# Reading an antibody interface on an ACT domain protein

The most distinctive feature of this site is a phenylalanine close to the target's C-terminus, a greasy aromatic ring in a loop otherwise rich in polar and acidic groups. The target is the amino acid-binding ACT domain protein from *Dethiobacter alkaliphilus*, and the binder is an antibody Fv made of VH and VL. The structures here are models, and every verdict on binding comes from computation, not from an experiment.

Target sequence: MIETLLAKTQLKLYPEPVVVVGLDPETRRQVVELAHRDGMISLVFLPHEVTMIVTEALWQEAGSLFPAAKAESGFCLLTLDITLPWNVVGYLARVTEILAEAEISVGVISSHASDHLLIREAELPKAIEWLANLGVTFKSD

Starting design, VH and VL: VH: EVQLVESGGGLVQPGGSLRLSCAASEILLDYDFMRWVRQAPGKGLEWVSDILPVDYTSYADSVKGRFSISRDNSKNTMYLQMSDLRAEDTAVYYCARDRFRGKDYGWVWGQGTTVTVSS VL: DIQMTQSPASLSASVGDRVTISCQASQDVEKFVNWYQHKPGRAPKLLIFDASKLYTGVPSRFSGSGSGTHFTLTISSLQPEDIATYYCLQDYNRPRTFGGGTKVEIK

In silico complex, binder last:
Amino acid sequence: MIETLLAKTQLKLYPEPVVVVGLDPETRRQVVELAHRDGMISLVFLPHEVTMIVTEALWQEAGSLFPAAKAESGFCLLTLDITLPWNVVGYLARVTEILAEAEISVGVISSHASDHLLIREAELPKAIEWLANLGVTFKSD
Amino acid sequence: EVQLVESGGGLVQPGGSLRLSCAASEILLDYDFMRWVRQAPGKGLEWVSDILPVDYTSYADSVKGRFSISRDNSKNTMYLQMSDLRAEDTAVYYCARDRFRGKDYGWVWGQGTTVTVSS
Amino acid sequence: DIQMTQSPASLSASVGDRVTISCQASQDVEKFVNWYQHKPGRAPKLLIFDASKLYTGVPSRFSGSGSGTHFTLTISSLQPEDIATYYCLQDYNRPRTFGGGTKVEIK
Repeated sequence: MIETLLAKTQLKLYPEPVVVVGLDPETRRQVVELAHRDGMISLVFLPHEVTMIVTEALWQEAGSLFPAAKAESGFCLLTLDITLPWNVVGYLARVTEILAEAEISVGVISSHASDHLLIREAELPKAIEWLANLGVTFKSD
Repeated sequence: EVQLVESGGGLVQPGGSLRLSCAASEILLDYDFMRWVRQAPGKGLEWVSDILPVDYTSYADSVKGRFSISRDNSKNTMYLQMSDLRAEDTAVYYCARDRFRGKDYGWVWGQGTTVTVSS
Repeated sequence: DIQMTQSPASLSASVGDRVTISCQASQDVEKFVNWYQHKPGRAPKLLIFDASKLYTGVPSRFSGSGSGTHFTLTISSLQPEDIATYYCLQDYNRPRTFGGGTKVEIK
């Protein structure tokens, strides 16, 4: 039942703001050289686009290497911390539906362990409130 | 109906410490977005700090390393711990709570507490 | 940090006048600008949020517009109770920052 999974979900904020960077596929070599750096979060290689998600600190340090990049700053990465059974249907749909109802634009990254939300920092307080009313919790001692 | 009341202001010497409190007339919810704003004499408003759950805090550059925001939900209170106070910290300090859903939607501000830093 | 440059610093107008206050952000803040009214000895009051949305209970003579880097607050017909200092706030990014304020007086 989705309600039970939501009640077991803790929200965790990645400690640093992040930047979503769109790059030409011809930049793959330069991008791969950043892959080992602290602050690299996600790389997506597609035939017509490279996308990377990095901390703002890493982007300030290395962004001059990519003068043609299209960078979108002002994001937070918010983890839905729960272990889902593989056969669960509709968990992420329910989460994103509530954020859509709140008129919050969201990006999603799925890692092996968890789903993560890209949310504008400006919208973070509203997002947290709406997710809390959905039943998710926060880590507190 | 909802009220926020700041307290803990007063006169303090440079280098001193104070803790401001912001008490709410209603229960503060774990997800409430709360902040401190100040106004020095003859100056405009300055955002000082804010707090959310999920280990989110932020501070104006002018107070980083000296001020610490916290909450104690069991006491229905937010705090601003001020250390290494300087003359430029002299101000009226306001607390505020924002909500974005339901009948509790809205921005609520306290009336302020005065901090004077003088030798 | 994002700077919010507010103009004018002060103005005087007659009752019934249209008053316009500008706020310029040092970078694109999308729609995330709020406007506050502050009277001496009182708590600040929210007037406009998300650049153009009127907060509950605020008189309809107040309006806001803009996006990106340029924002305005307009009072369509100034009333004596509108004597105050007005502030914009960017709520786009940490740390949040206020404009310098605009003091509004009656001639």

Numbering runs sequentially along each chain. The phenylalanine is target Phe138. In the starting model, VH Asp30, Tyr31, Pro53 and Val54 all touched it. VH Phe33 and Phe100 covered target Pro125, while VH Tyr56 reached Leu13 and Glu121. VL sat over the acidic stretch around Glu121 and Glu123, with VL Glu30 paired to target Arg120 and VL Arg94 to Glu121. Each design below was compared with the template, meaning the best design so far.

## 1. VL Phe32Tyr and VL Tyr92Phe

The VL Phe32Tyr, Tyr92Phe design, modelled in complex with the target, was seemingly a stronger binder than the starting design, and it became the template. In CDR-L1, Phe32 had rested on target Ala122 and Glu123; Tyr32 kept both contacts and added a hydrogen bond to Glu123. In CDR-L3, Tyr92 had only grazed the target, whereas Phe92 settled on Gly74. The new hydroxyl beside an acidic residue probably helped, though the substitutions were not separated.

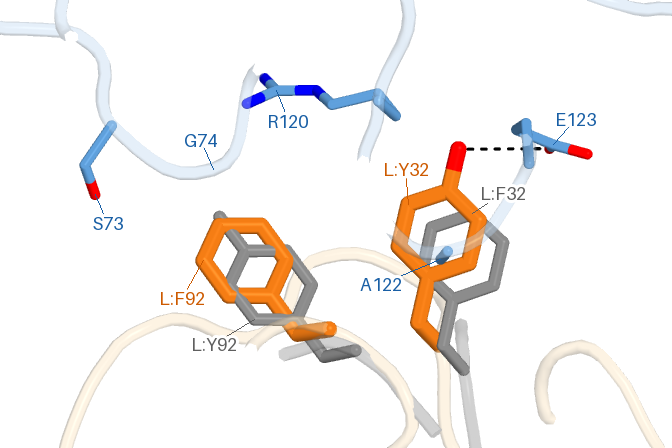
Close-up of VL Phe32Tyr and Tyr92Phe, with old side chains in gray, new ones in orange and target residues Ser73, Gly74, Arg120, Ala122 and Glu123 in blue. Dashes in these pictures mark polar contacts in a single prediction; the text counts only contacts that most of the models share.

## 2. VL Asn93Lys and VL Arg96His

For the design with VL Asn93Lys and Arg96His, predicted affinity for the target fell far below the template's, which was kept. Both residues lie in CDR-L3, and both had made only slight contact. Lys93 gained a salt bridge with target Glu56 and a hydrogen bond to Ser73, while His96 held nothing steadily. The pose also shifted, and VH Leu52 lost Leu124 and Pro125. The new contacts at Lys93 do not explain so large a drop; the shift may.

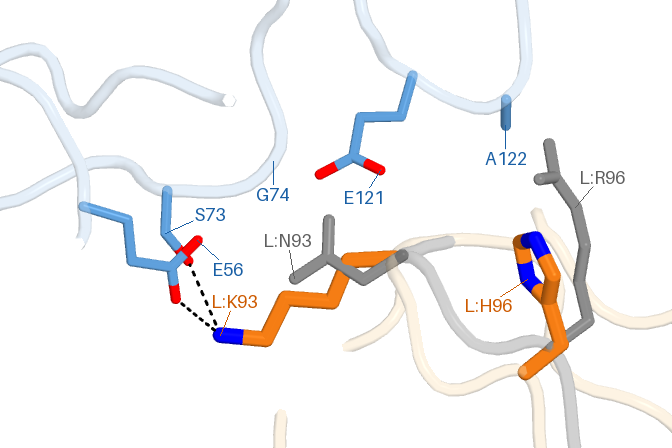
Close-up of VL Asn93Lys and Arg96His with target residues Glu56, Ser73, Gly74, Glu121 and Ala122.

## 3. VH Val54Tyr and VH Asp55His

Given VH Val54Tyr and Asp55His, the model would expect diminished binding, so the template stood. In CDR-H2, Val54 had nestled against target Leu11, Leu13, Ile128 and Phe138. Tyr54 kept Leu13 and Phe138, reached Pro15 and Asp141, and hydrogen-bonded to the backbone of Leu13 and Lys139. His55 found no steady partner where Asp55 had grazed Asp141. The pose moved, and the larger, more polar Tyr54 may have cost some of the hydrophobic fit, since contact with Leu11 and Ile128 was gone.

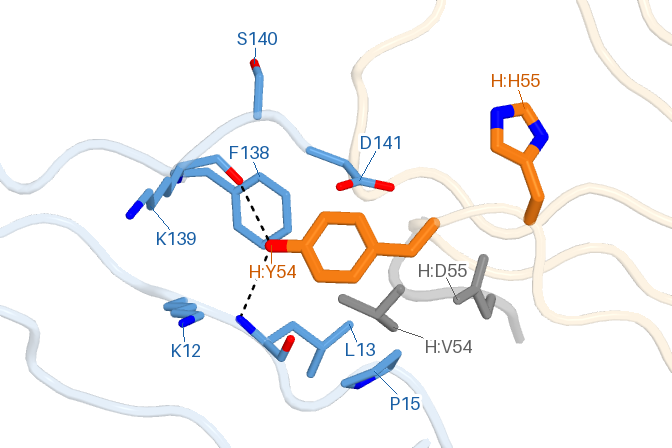
Close-up of VH Val54Tyr and Asp55His, the old binder laid onto the new pose, with target residues Lys12, Leu13, Pro15, Phe138, Lys139, Ser140 and Asp141.

## 4. VH Pro53Thr and VH Gly106Met

Predicted binding to the target under VH Pro53Thr and Gly106Met was improved, and this design became the template. In CDR-H2, Pro53 had touched only target Phe138; Thr53 kept that contact and added Ser140. Position 106, in CDR-H3, had no steady contact before or after. As the pose shifted, VH Asp30 also met Ser140 and VH Tyr31 hydrogen-bonded to Glu129, while VH Val54 let go of Leu13. A small side chain with both a methyl and a hydroxyl plausibly suits a greasy ring next to a serine.

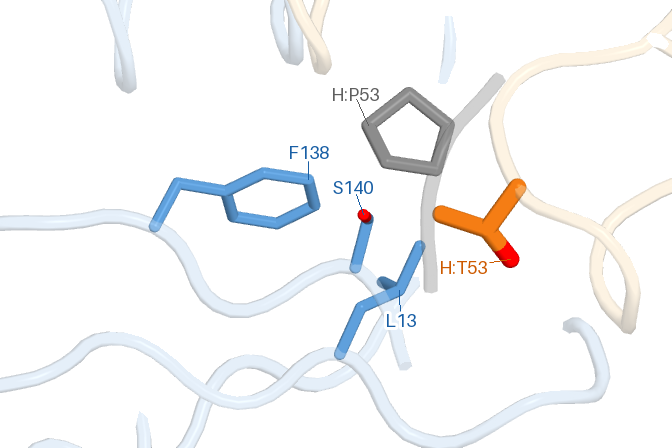
Close-up of VH Pro53Thr, the old binder laid onto the new pose, with target residues Leu13, Phe138 and Ser140.

## 5. VH Thr53Arg and VH Asp55Arg

With VH Thr53Arg and Asp55Arg, this binder was predicted to grip the target worse, and the template was retained. Arg53 stayed on target Phe138, formed a salt bridge with Asp141 and hydrogen-bonded to the backbone of Lys139, but gave up Ser140. Arg55 rested on Pro15, which Asp55 had only grazed. VH Asp30 also lost Ser140. On paper the arginines gained more than they lost, so the contacts do not account for the result.

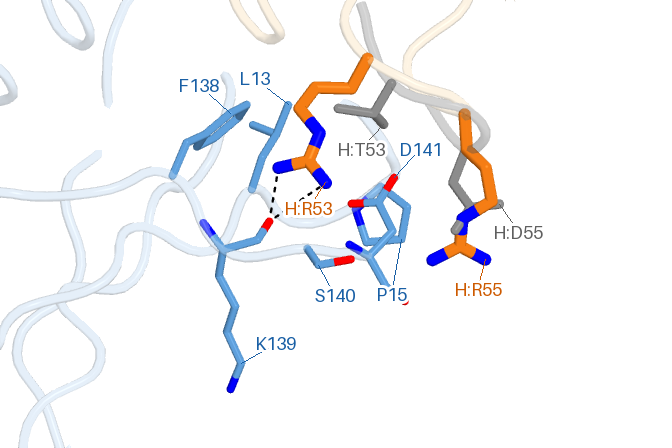
Close-up of VH Thr53Arg and Asp55Arg with target residues Leu13, Pro15, Phe138, Lys139, Ser140 and Asp141.

## 6. VH Thr53Pro, VH Tyr56Phe and VL Asp91Val

The design carrying VH Thr53Pro and Tyr56Phe with VL Asp91Val, modelled in complex with the target, was seemingly a weaker binder, and the template stayed. Pro53 lost both Phe138 and Ser140. Tyr56 had touched target Leu13, Pro15 and Glu121 and hydrogen-bonded to Glu121; Phe56 merely grazed Pro15. VL position 91 brushed Ala122 either way. Losing the tyrosine hydroxyl beside an acidic residue is a likely part of the cost, but the trial cannot apportion it.

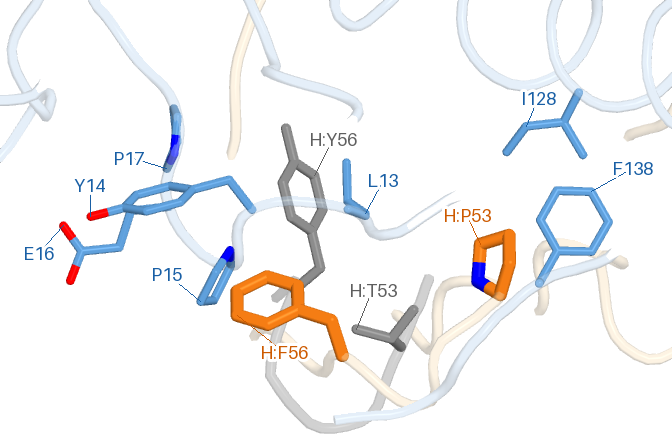
Close-up of VH Tyr56Phe and Thr53Pro with target residues Leu13, Tyr14, Pro15, Glu16, Pro17, Ile128 and Phe138.

## 7. VH Thr53Asn and VL Tyr32Phe

For the design with VH Thr53Asn and VL Tyr32Phe, predicted affinity for the target fell relative to the template, which was kept. Asn53 held on to target Ser140 but lost Phe138. Phe32 still covered Arg120, Ala122 and Glu123, without the hydrogen bond that Tyr32 had made to Glu123. Both changes removed something useful, a greasy contact in VH and a polar one in VL, and either could have contributed.

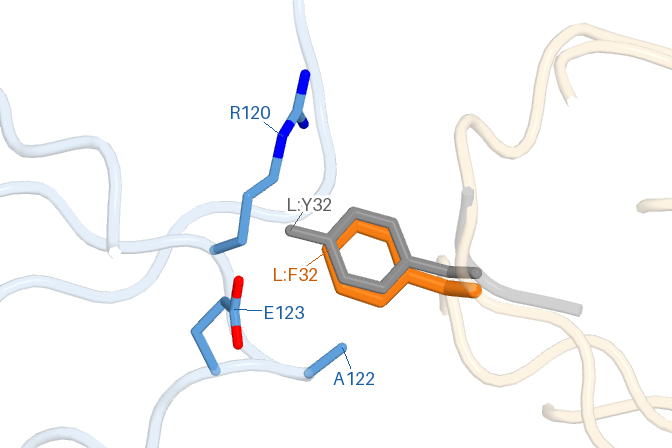
Close-up of VL Tyr32Phe with target residues Arg120, Ala122 and Glu123.

## 8. VH Thr53Asn and VL Glu30Asp

Given VH Thr53Asn and VL Glu30Asp, the model would expect diminished binding, and the template remained. Asn53 this time hydrogen-bonded to the backbone of target Ser140, yet again lost Phe138. In CDR-L1, Glu30 had formed a salt bridge with Arg120; Asp30 made no steady contact. Aspartate has the same charge on a shorter side chain, which may be why the pairing was lost.

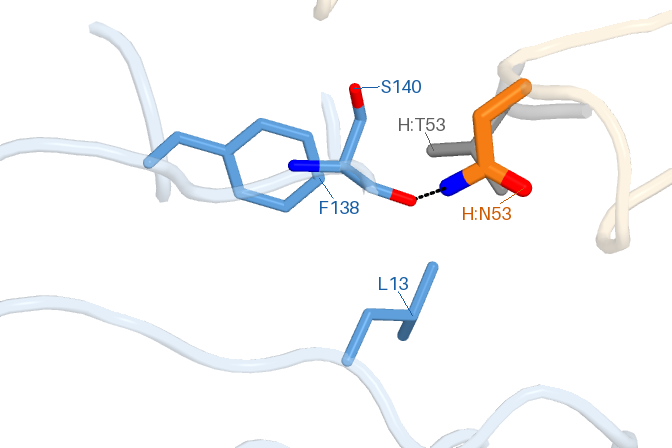
Close-up of VH Thr53Asn with target residues Leu13, Phe138 and Ser140.

## 9. VL Tyr32His and VL Arg96Leu

Predicted binding to the target under VL Tyr32His and Arg96Leu was severely impaired, and the template was unchanged. His32 kept target Ala122 and Glu123, including a hydrogen bond to Glu123, but dropped Arg120. In this template Arg96 had formed a salt bridge with Glu121; Leu96 made no steady contact. Replacing a positive charge with a greasy side chain beside an acidic residue is a reasonable suspect, although the paired substitution leaves it unproven.

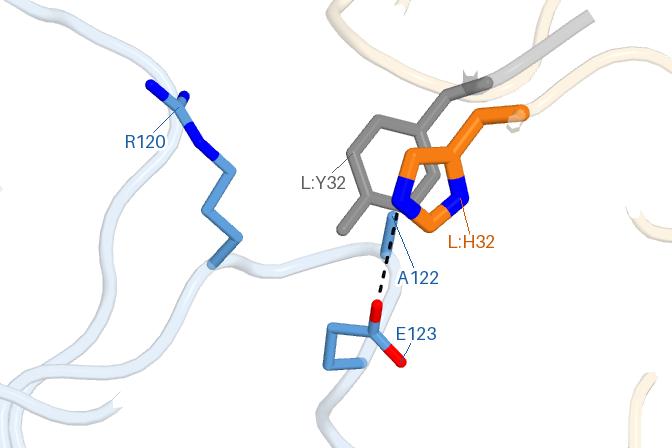
Close-up of VL Tyr32His with target residues Arg120, Ala122 and Glu123.

## 10. VH Val54Pro and VH Asp55Ser

With VH Val54Pro and Asp55Ser, this binder was predicted to grip the target better, and it became the template. Val54 had lacked a steady contact in this pose; Pro54 touched target Asp141. Ser55 hydrogen-bonded to Asp141 through its own backbone and again through its side chain, where Asp55 had only grazed Pro15. VH Thr53 also gained a hydrogen bond to Asp141. A small, neutral, polar residue plausibly sits more easily beside an aspartate than another acid does.

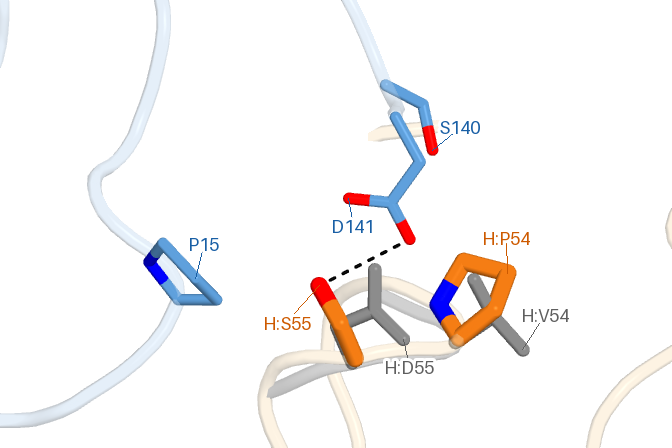
Close-up of VH Asp55Ser and Val54Pro with target residues Pro15, Ser140 and Asp141.

## 11. VH Pro54Met and VH Tyr56Arg

The VH Pro54Met, Tyr56Arg design, modelled in complex with the target, was seemingly a weaker binder, so the template held. Met54 lost Asp141. Arg56 formed a salt bridge with target Glu121 and hydrogen-bonded to the backbone of Tyr14 and Glu16, but gave up the contacts of Tyr56 with Pro15 and Leu124. VH Thr53 lost Phe138 and its hydrogen bond to Asp141. The gain in charge pairing evidently did not compensate in the model, perhaps because of these losses around CDR-H2.

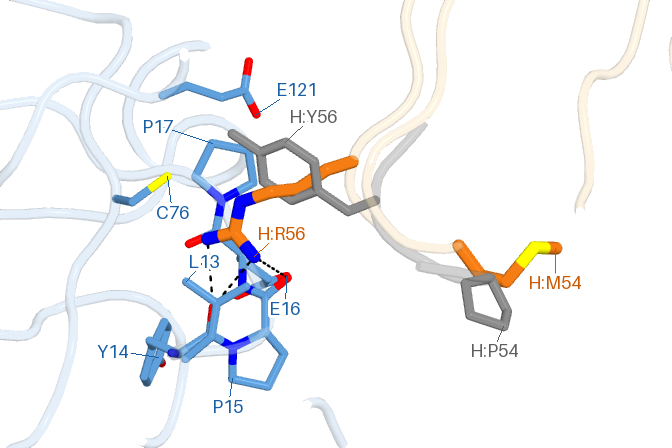
Close-up of VH Tyr56Arg and Pro54Met, the old binder laid onto the new pose, with target residues Leu13, Tyr14, Pro15, Glu16, Pro17, Cys76 and Glu121.

## 12. VH Arg101Thr, VH Tyr105Arg and VL Asn93Asp

For the design with VH Arg101Thr and Tyr105Arg and VL Asn93Asp, predicted affinity for the target rose above the template's, and it became the template. VH position 101 grazed target Glu129 before and after, and position 105 touched nothing steadily. Asp93 kept the hydrogen bond of Asn93 to Ser73 and added one to the backbone of Gly74, despite sitting near the like-charged Glu56. That extra hydrogen bonding may outweigh the repulsion, but the VH changes could also matter.

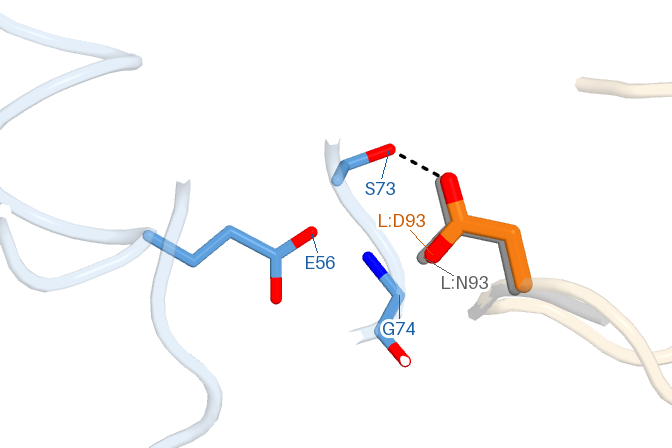
Close-up of VL Asn93Asp with target residues Glu56, Ser73 and Gly74.

## 13. VH Asp30Ser, VH Tyr56Arg and VL Lys31Pro

Given VH Asp30Ser and Tyr56Arg with VL Lys31Pro, the model would expect greatly diminished binding, and the template was kept. Ser30 lost target Ser140 and only grazed Phe138. Arg56 again paired with Glu121 but gave up Leu124. In CDR-L1, Lys31 had formed a salt bridge with Glu123 and a hydrogen bond to the backbone of Glu103; Pro31 made no steady contact. Losing that positive charge in acidic surroundings probably hurt, though its share is unknown.

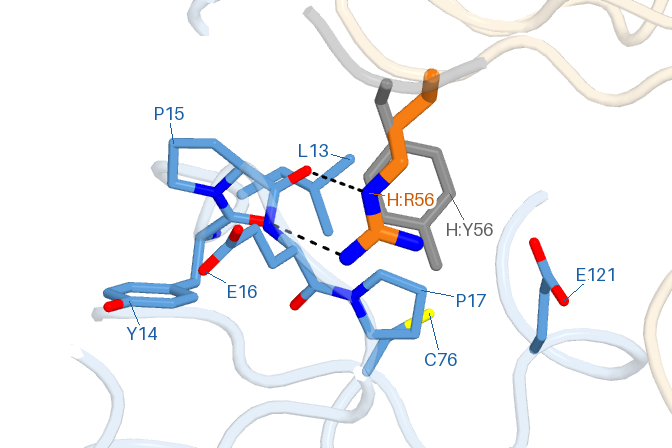
Close-up of VH Tyr56Arg with target residues Leu13, Tyr14, Pro15, Glu16, Pro17, Cys76 and Glu121.

## 14. VH Ser55Thr and VH Phe100His

Predicted binding to the target under VH Ser55Thr and Phe100His was impaired, leaving the template in place. Thr55 preserved both hydrogen bonds to target Asp141. In CDR-H3, Phe100 had lain against Pro125, Lys126 and Glu129; His100 kept the first two but lost Glu129. The smaller, more polar ring may cover this patch less well.

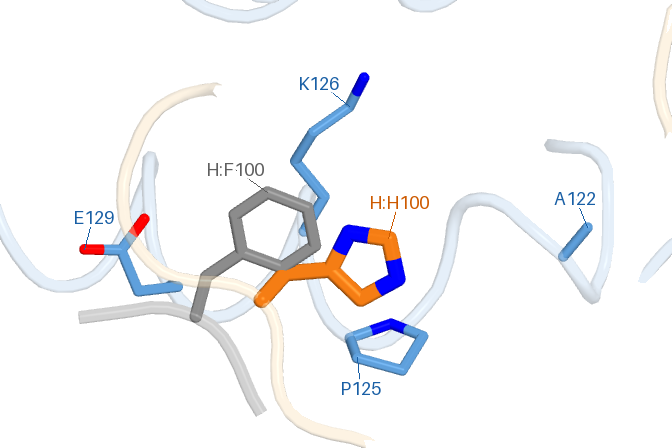
Close-up of VH Phe100His with target residues Ala122, Pro125, Lys126 and Glu129.

## The final design

The template from the twelfth trial was the overall best, predicted to bind far better than the starting design.

Final design, VH and VL: VH: EVQLVESGGGLVQPGGSLRLSCAASEILLDYDFMRWVRQAPGKGLEWVSDILTPSYTSYADSVKGRFSISRDNSKNTMYLQMSDLRAEDTAVYYCARDRFTGKDRMWVWGQGTTVTVSS VL: DIQMTQSPASLSASVGDRVTISCQASQDVEKYVNWYQHKPGRAPKLLIFDASKLYTGVPSRFSGSGSGTHFTLTISSLQPEDIATYYCLQDFDRPRTFGGGTKVEIK

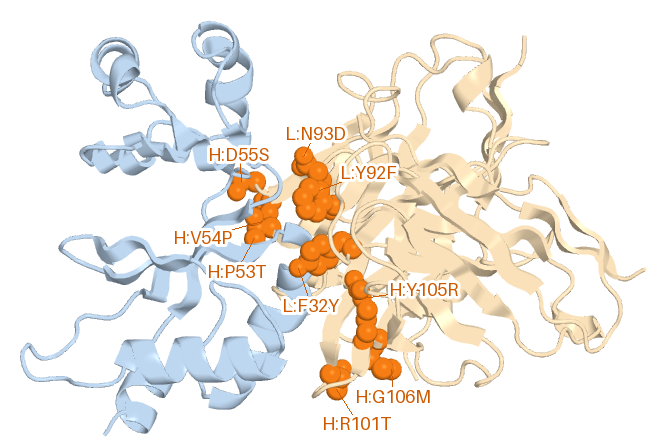
The whole final complex, with the target in pale blue, the binder in pale orange and the side chains that differ from the start as orange spheres.

## What this target wants from a binder

The predictions favor a VH that covers a greasy patch and a VL that answers acidic residues. In VH, Phe33 and Phe100 lie on the helix at Leu124 and Pro125, where aromatic side chains look right. Position 53 favors threonine: proline, arginine and asparagine all ranked lower there, always alongside other changes. Next to it, Pro54 and Ser55 suit Asp141 as a pair. Tyrosine is the safest choice at position 56, since designs with phenylalanine or arginine there fared worse, even when arginine paired with Glu121.

In VL, position 32 favors tyrosine, which combines an aromatic surface with a hydrogen bond to Glu123. Arg94 and Arg96 pair with Glu121, Lys31 with Glu123, and Glu30 with Arg120, so these charges are worth keeping. Position 93 favors aspartate, which hydrogen-bonds to the loop at Ser73 and Gly74.

What to avoid is trading a well-fitted contact for a new charge pair: several designs gained salt bridges and were still predicted to bind less well. Because every trial combined substitutions, these are preferences to test one at a time, not settled rules.